# Designing a minibinder against a Hyphomicrobiales toxin

The target was a toxin from Hyphomicrobiales, possibly a single domain of it: MDIRWSDEKNDLLKLKFGFGFERIIIALSDGKLLSDRHHVNEERYPHQRQLIIEIEAYAFVVPYVETEDGIFLKTFFPSRKATRDYLKGEAP

The starting design was a helical minibinder of 92 residues: GVSKKELRRLKRMLKALAEEAEEEFEEDEEEDELDDLYNNYLTAVDELDDAVDEGNEEEIEEAAKDARQAYKELKAALRKSRARRRARKAAQ

The two are predicted to dock like this:
């Protein structure tokens, strides 16, 4: 399964968060996938799904689309709601 | 249509609102009400970036329309969240 992303978007995320999609790959390899769900706005984005990934005891939401050979990661952002919902007892 | 000037203005507005939202998440326990709107907002911004990169005029117009709508919804929700927080402080 190929996991790909936009290099331009990855650069922007690195500027904002200090890390990019490579950190998501590390987390997946470490068994930190908490959930794989439909986009919260399924009506608008029916073809997008979201990985919920644990990084340092916090949940990141990773919107993605399926491709012929794998998945394409669109972006990521931290979520307090996802941290509480998927890391119950680990969020502040 | 969406001109280059209009796109630059829209991108500035979107960036400013994202910063505003992140500050509110740090301050307000009611961020759950905002989380889905922010998730949708970030998706809309990402779709606008993708449409601009591909250069398809119809996709850019649709993505900009979606981003403006998501902006309005998130902005209104942030105003409500701030008003509730101020009311709680005044009552303490």
């Amino acid at each position: 399964m190929d996991i790909r992303w936009s290099d331009e978007k990855n650069d922007l995320l690195k500027l904002k968060f200090g890390f990019g999609f490579e950190r998501i790959i590390i987390a997946l390899s470490d068994g930190k996938l908490l959930s794989d769900r439909h986009h919260v706005n399924e009506e608008r984005y029916p073809h997008q799904r979201q990985l919920i990934i644990e990084i340092e005891a916090y949940a990141f939401v990773v919107p993605y689309v399926e491709t012929e050979d794998g998945i394409f990661l669109k972006t990521f952002f931290p979520s307090r709601k996802a941290t509480r919902d998927y890391l119950k007892g680990e969020a502040p | 249509g969406v001109s280059k000037k209009e796109l630059r203005r829209l991108k500035r507005m979107l960036k400013a609102l994202a910063e505003e939202a992140e500050e509110e998440f740090e301050e307000d326990e009611e961020e759950d009400e905002l989380d889905d709107l922010y998730n949708n907002y970030l998706t809309a911004v990402d779709e606008l970036d993708d449409a601009v990169d591909e250069g398809n005029e119809e996709e850019i117009e649709e993505a900009a329309k979606d981003a403006r709508q998501a902006y309005k919804e998130l902005k209104a929700a942030l105003r409500k969240s701030r008003a509730r927080r101020r009311a709680r402080k005044a009552a303490q």

The site combined a basic patch (target R80, K81 and R84), a partly nonpolar middle (P63 and F77), a loop bearing H39, V40, R44 and Y45, and a flank with K9 and K74. The binder faced it mainly with its acidic second helix.

All structures and outcomes described here came from model predictions, not from experiments. Each variant was built on the best design so far, called the reference, and compared with it. Substitution positions always belong to the binder.

## The basic patch and the middle of the site

The first variant combined E to P at position 29, D to E at 35, A to Q at 44 and E to N at 47. Binder E29 had no lasting contact, D35 hydrogen-bonded to target S79 and lay against K81, A44 grazed Y45, and E47 bonded to Q48 and paired with K74. The predicted verdict was a gain, and all four were carried forward.

The pose shifted. Binder P29 made a backbone hydrogen bond to target R80, and E35 engaged both the charge and the backbone of R80. Binder Q44 rested on target Y45 and bonded to Q48, while N47 kept little contact. Longer side chains at 35 and 44 may have helped, but no substitution could be credited alone.

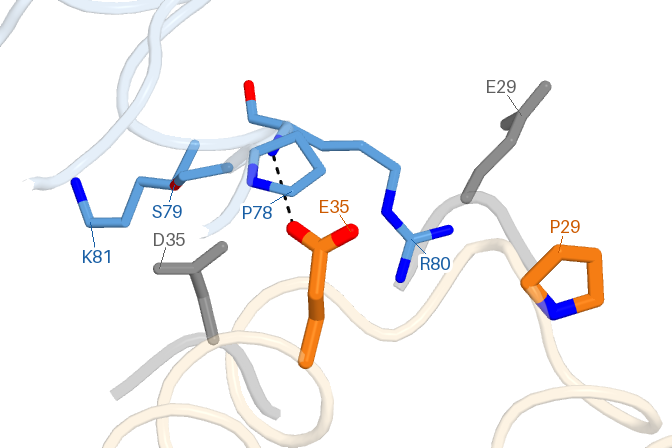
D to E at position 35 and E to P at 29 near target P78, S79, R80 and K81, with old side chains gray, new ones orange and target residues blue. Throughout, dashed lines are the polar contacts of just the one model drawn; the description keeps to bonds found in a majority of the models.

Next came E to A at position 35, the residue holding target R80. Once it was introduced, the predicted interaction weakened sharply, and no reliable pose emerged. Alanine has neither charge nor a side chain able to hydrogen-bond, so the glutamate was probably an anchor.

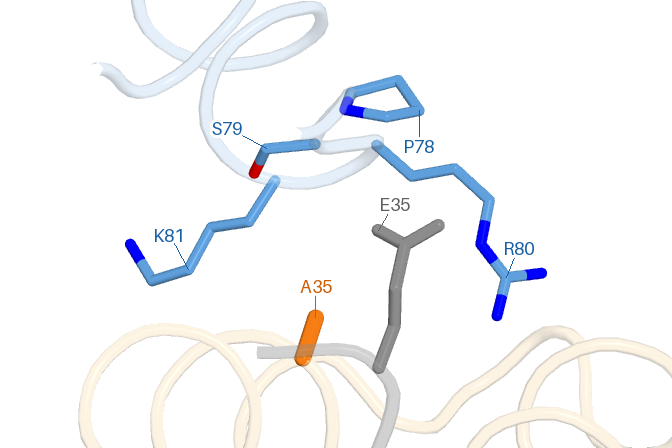
E to A at position 35, with target P78, S79, R80 and K81.

Another variant paired F to L at position 25, which lay against target R80, with N to H at 39, which lay against F77. After these changes, the binder was predicted to hold far more loosely than the reference. The complex could not be modelled with confidence, leaving no contacts to explain the result.

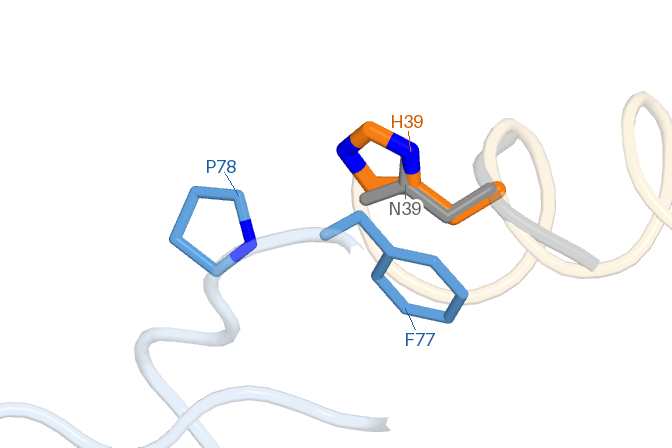
N to H at position 39, with target F77 and P78.

## The lysine flank and the Y45 loop

D to A at position 46 replaced an aspartate that formed a salt bridge with target K9. The substitution boosted predicted affinity and entered the reference. Binder A46 nestled against target K74 and T75, while E35 exchanged its R80 salt bridge for hydrogen bonds to S79 and the K81 backbone. A small nonpolar group may have fitted better than a carboxylate, which is costly to strip of water.

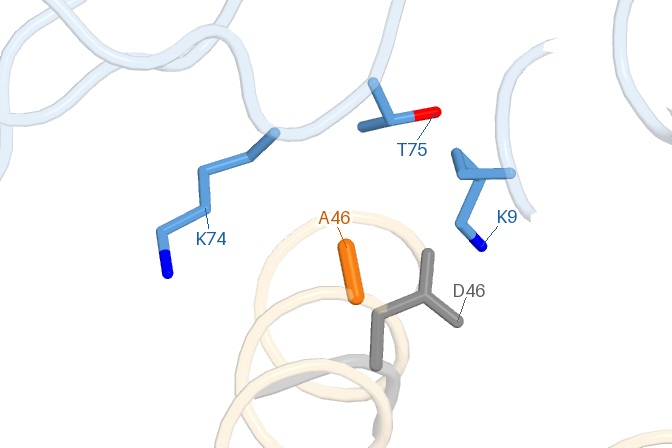
D to A at position 46, with target K9, K74 and T75.

D to N at position 36 came with Q to N at 44. Binder D36 had touched target V40 and paired with K81, and Q44 had contacted Y45 and Q48. Judged against the reference, the pair greatly diminished predicted binding. Binder N36 made no lasting contact, and N44 bonded to target Y45 but no longer to Q48. Lost charge, shorter reach or both could have been responsible.

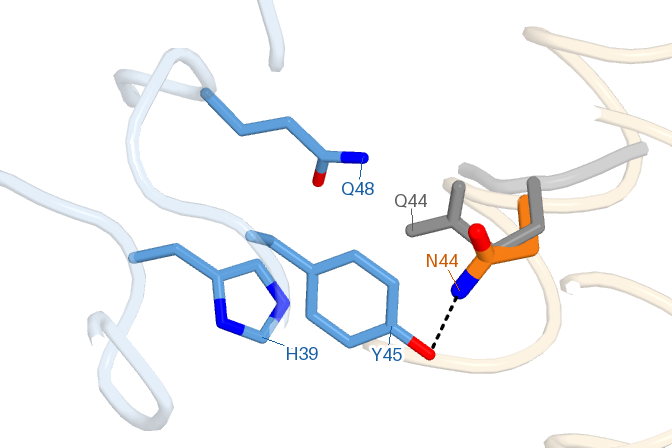
Q to N at position 44, with target H39, Y45 and Q48.

The following variant made E to D at position 35 and N to E at 40. Binder E35 had bonded along target S79 to K81, and N40 to target H39 and Y45. This binder was expected to bind much less avidly than the reference. Although D35 formed salt bridges with target R80 and R84, E40 only brushed the loop, and binder D36 lost its pairing with K81. The new ion pairs apparently did not make up for what was lost.

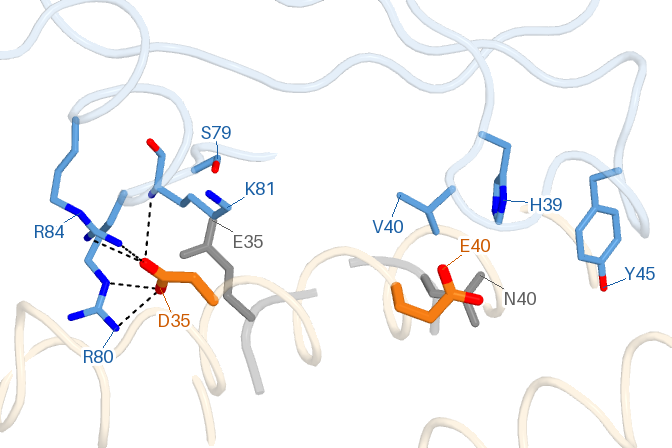
E to D at position 35 and N to E at 40, with target H39, V40, Y45, S79, R80, K81 and R84.

## The surface around F77

N to H at position 39, the residue against target F77, was then tested alone. The computed verdict was a gain, and the histidine was kept. It packed against target F77 and S79 and hydrogen-bonded to the P78 backbone. A flat ring with polar nitrogens plausibly suited an aromatic surface bordered by exposed backbone. Its earlier poor showing may have reflected the accompanying leucine, or the aspartate then at 46.

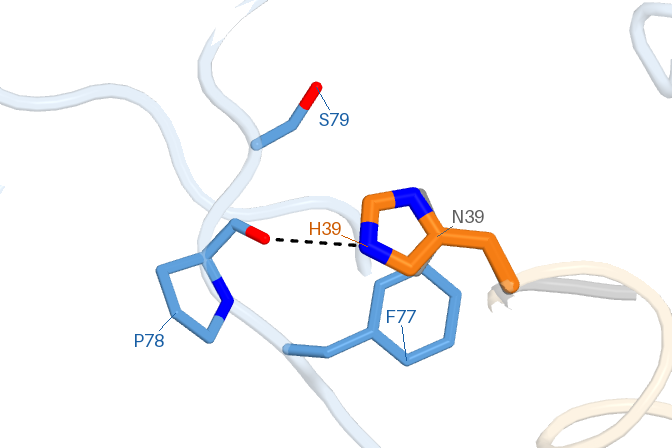
N to H at position 39, with target F77, P78 and S79.

L to F at position 42 was combined with Q to F at 44. Binder L42 had rested on target F77, and Q44 had contacted Y45 and Q48. With both rings introduced, the modelled interaction weakened greatly, and the binder found no convincing placement. Crowding or the loss of the Q48 hydrogen bond was a possible cause.

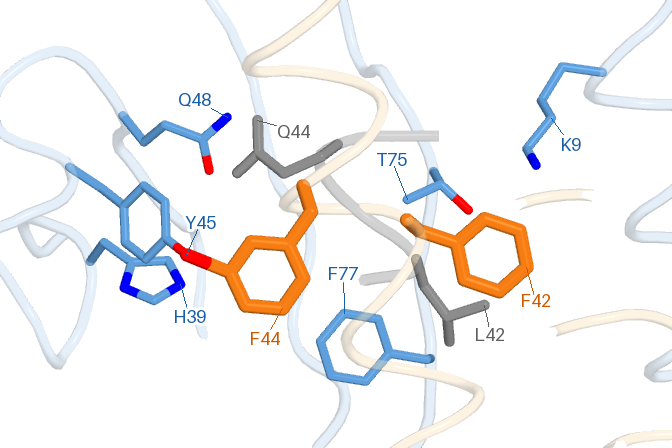
L to F at position 42 and Q to F at 44, with target K9, H39, Y45, Q48, T75 and F77.

H to N at position 39 and N to P at 40 altered the binder's contacts with target F77 to S79 and with target H39 and Y45, respectively. Afterwards, the predicted hold was far looser than the reference's, with no dependable pose. Asparagine at 39 had been workable before, so suspicion fell mainly on proline, which disrupts helices and cannot donate hydrogen bonds.

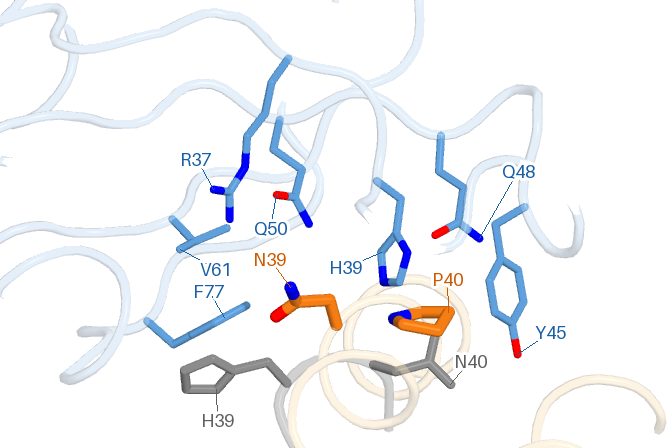
H to N at position 39 and N to P at 40, with target R37, H39, Y45, Q48, Q50, V61 and F77.

H to L at position 39 was tried with E to Y at 73, where the glutamate had paired with target R44. The substitutions severely compromised predicted affinity. Binder L39 packed against target V61, P63 and F77 but gave up the P78 hydrogen bond, and Y73 found no regular partner. Added nonpolar contact seemingly could not replace the polar links, though the two effects were not separated.

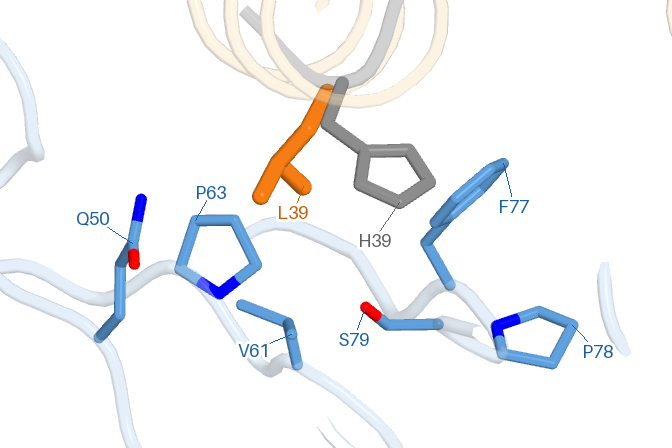
H to L at position 39, with target Q50, V61, P63, F77, P78 and S79.

## The rim of the basic patch and neighboring contacts

D to Q at position 32 changed a residue that leaned on target K81 and formed a salt bridge with R84. Relative to the reference, it diminished predicted binding. Binder Q32 still touched K81 and hydrogen-bonded to R84. Since the partners were unchanged, the missing negative charge was the likeliest explanation.

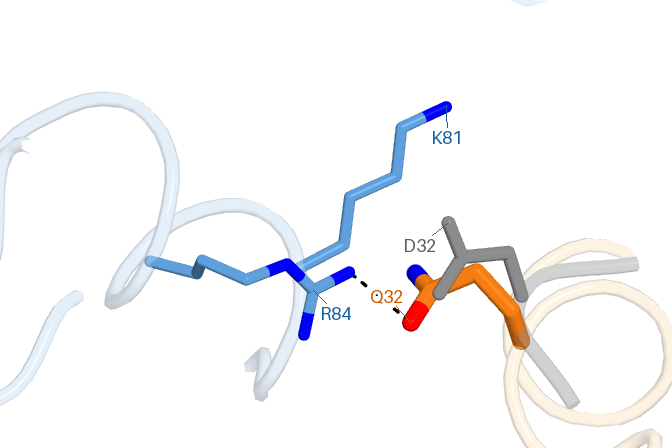
D to Q at position 32, with target K81 and R84.

A broader variant carried D to W at position 32, H to M at 39, T to Y at 43 and D to Y at 66. The old residues had contacted target K81 and R84, F77 to S79, P63, and (faintly) Y45 and Q48, respectively. This binder was expected to bind far less avidly than the reference, and its pose was unresolved. Added bulk and lost polar contacts may both have contributed.

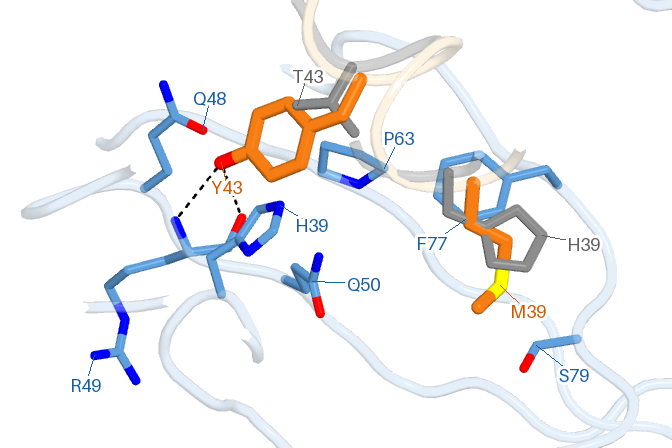
T to Y at position 43 and H to M at 39, with target H39, Q48, R49, Q50, P63, F77 and S79.

F to L at position 25 returned, now with Y to V at 41. Neither old residue touched the target consistently in this reference. The predicted verdict was a gain, and both were retained. Binder L25 only skimmed target R80, V41 made no stable contact, and E35 traded its S79 hydrogen bond for a salt bridge with R80.

These contacts explained little, so the effect may have been indirect. Leucine at 25 and histidine at 39, unfavorable together earlier, now coexisted alongside A46 and V41, which suggested that their effect depended on the rest of the sequence.

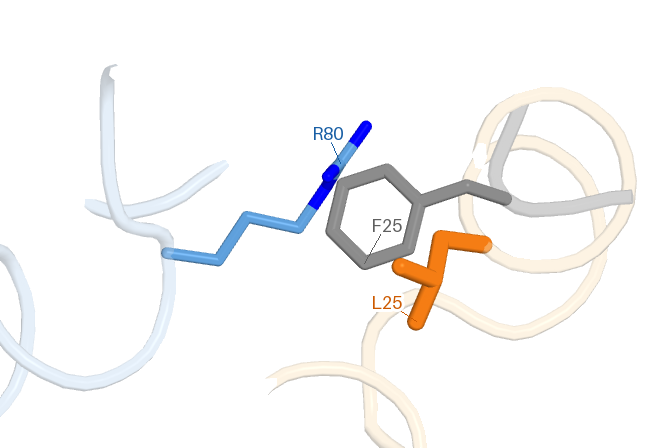
F to L at position 25, with target R80.

## The binder's connecting loop and second helix

E to N at position 30, which had no lasting contact, accompanied N to H at 40, which bonded to target H39 and Y45. Once these were introduced, the predicted interaction weakened. Binder N30 grazed target R84 and H40 kept the asparagine's partners, but binder Q44 and D66 stopped packing on target Y45. The larger ring may have disturbed its neighbors, although position 30 could not be excluded.

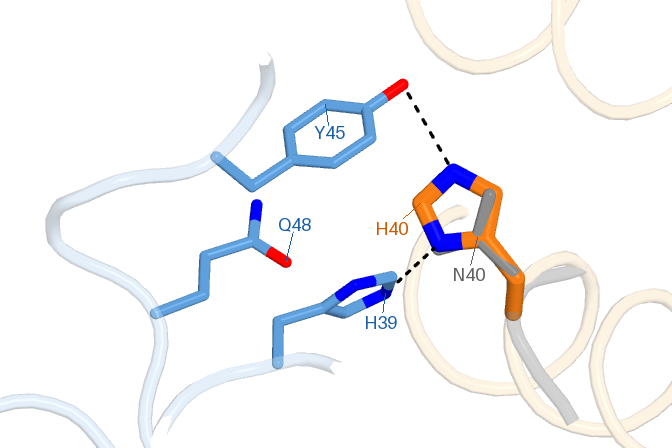
N to H at position 40, with target H39, Y45 and Q48.

P to E at position 29 reversed an early substitution, at a residue now only brushing target R80 and R84. The binder was predicted to hold about as tightly as the reference, which kept its proline. Binder E29 made only glancing contact with target R80, and L25 gained a backbone hydrogen bond to it. This loop position seemed tolerant of either residue.

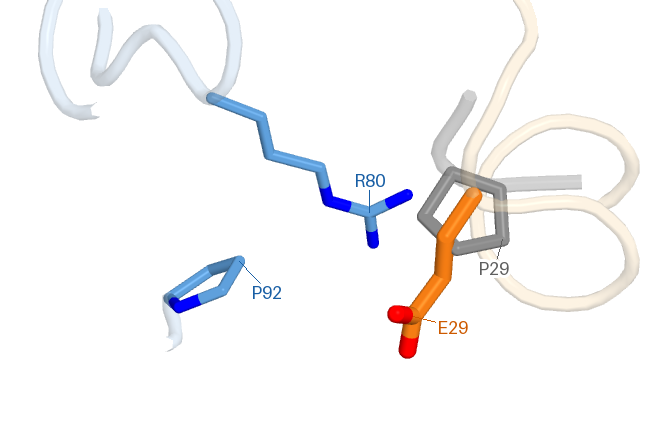
P to E at position 29, with target R80 and P92.

D to F at position 36 replaced the aspartate that touched target V40 and paired with K81. The substitution badly compromised predicted affinity. Binder F36 still met V40, but the K81 salt bridge vanished, as did the links from binder Q44 to target Q48 and from E73 to R44. Together with the earlier variant containing N36, this pointed to a need for negative charge here.

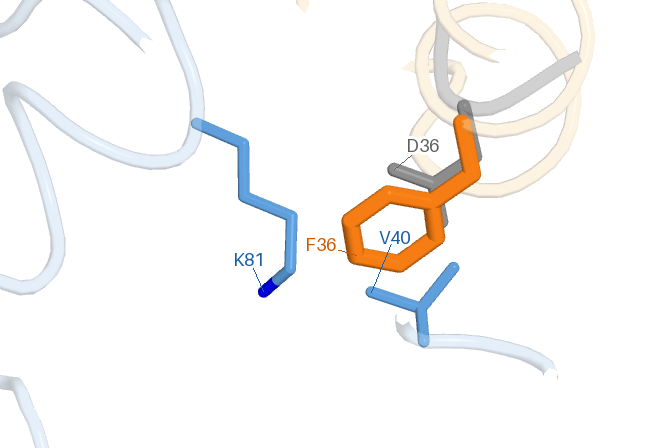
D to F at position 36, with target V40 and K81.

E to Q at position 26, which lightly touched target R80, was joined by L to Y at 42, which lay on F77. Judged against the reference, they greatly diminished predicted binding. Binder Q26 had no persistent contact, and Y42 hydrogen-bonded to target K16 instead of packing on F77. As with phenylalanine, a ring may have fitted poorly at 42, though neither was tested alone.

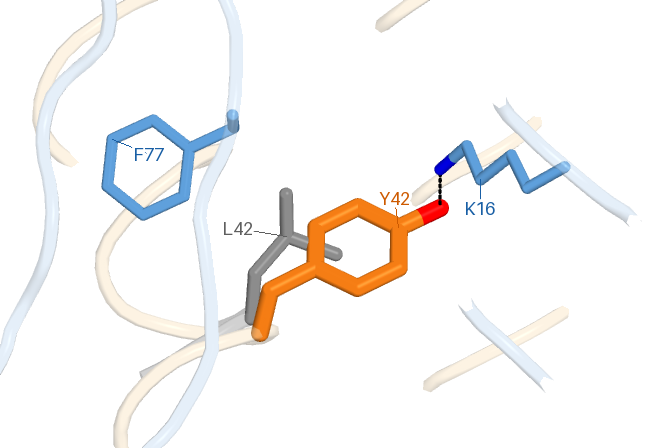
L to Y at position 42, with target K16 and F77.

## What the target wants from a binder

The best design was the variant that added L25 and V41, and it also carried P29, E35, H39, Q44, A46 and N47. It had a confidently modelled interface and was predicted to bind far better than the start.

Its sequence was: GVSKKELRRLKRMLKALAEEAEEELEEDPEEDELEDLYHNVLTQVANLDDAVDEGNEEEIEEAAKDARQAYKELKAALRKSRARRRARKAAQ

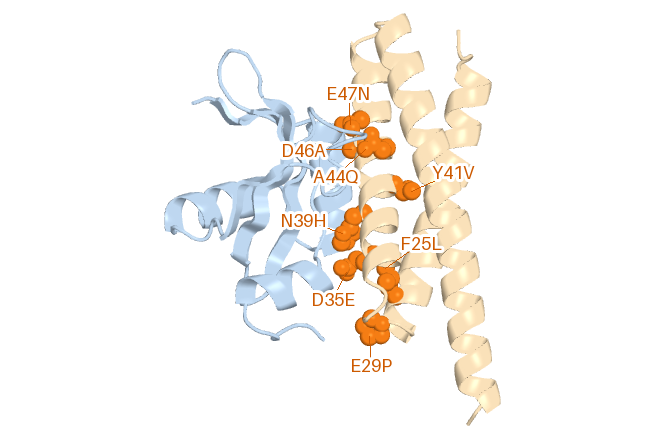
The final complex, with the target pale blue, the binder pale orange and side chains that differ from the start as orange spheres.

The predictions favored an interface carried by the second helix. Against target R80, K81 and R84, they favored the acidic binder residues D32, E35 and D36, each of which fared worse when singly replaced by an uncharged residue. Beside target F77, they preferred histidine at 39, which offered both packing and a hydrogen bond to the backbone. Near target K74 and T75, they preferred a small alanine at 46, even at the price of a salt bridge.

With less direct evidence, they favored leucine at 42 against target F77, asparagine at 40 against target H39 and Y45, and glutamine at 44 reaching Q48. Threonine at 43 lay on target P63, and binder E22, D49, D50 and E73 paired with target K16, K9, K74 and R44, respectively, though none was tested alone.

The predictions argued against neutralizing the acids that faced the basic patch. More tentatively, they also disfavored proline within the second helix and large aromatic side chains at 42, 43 or 44.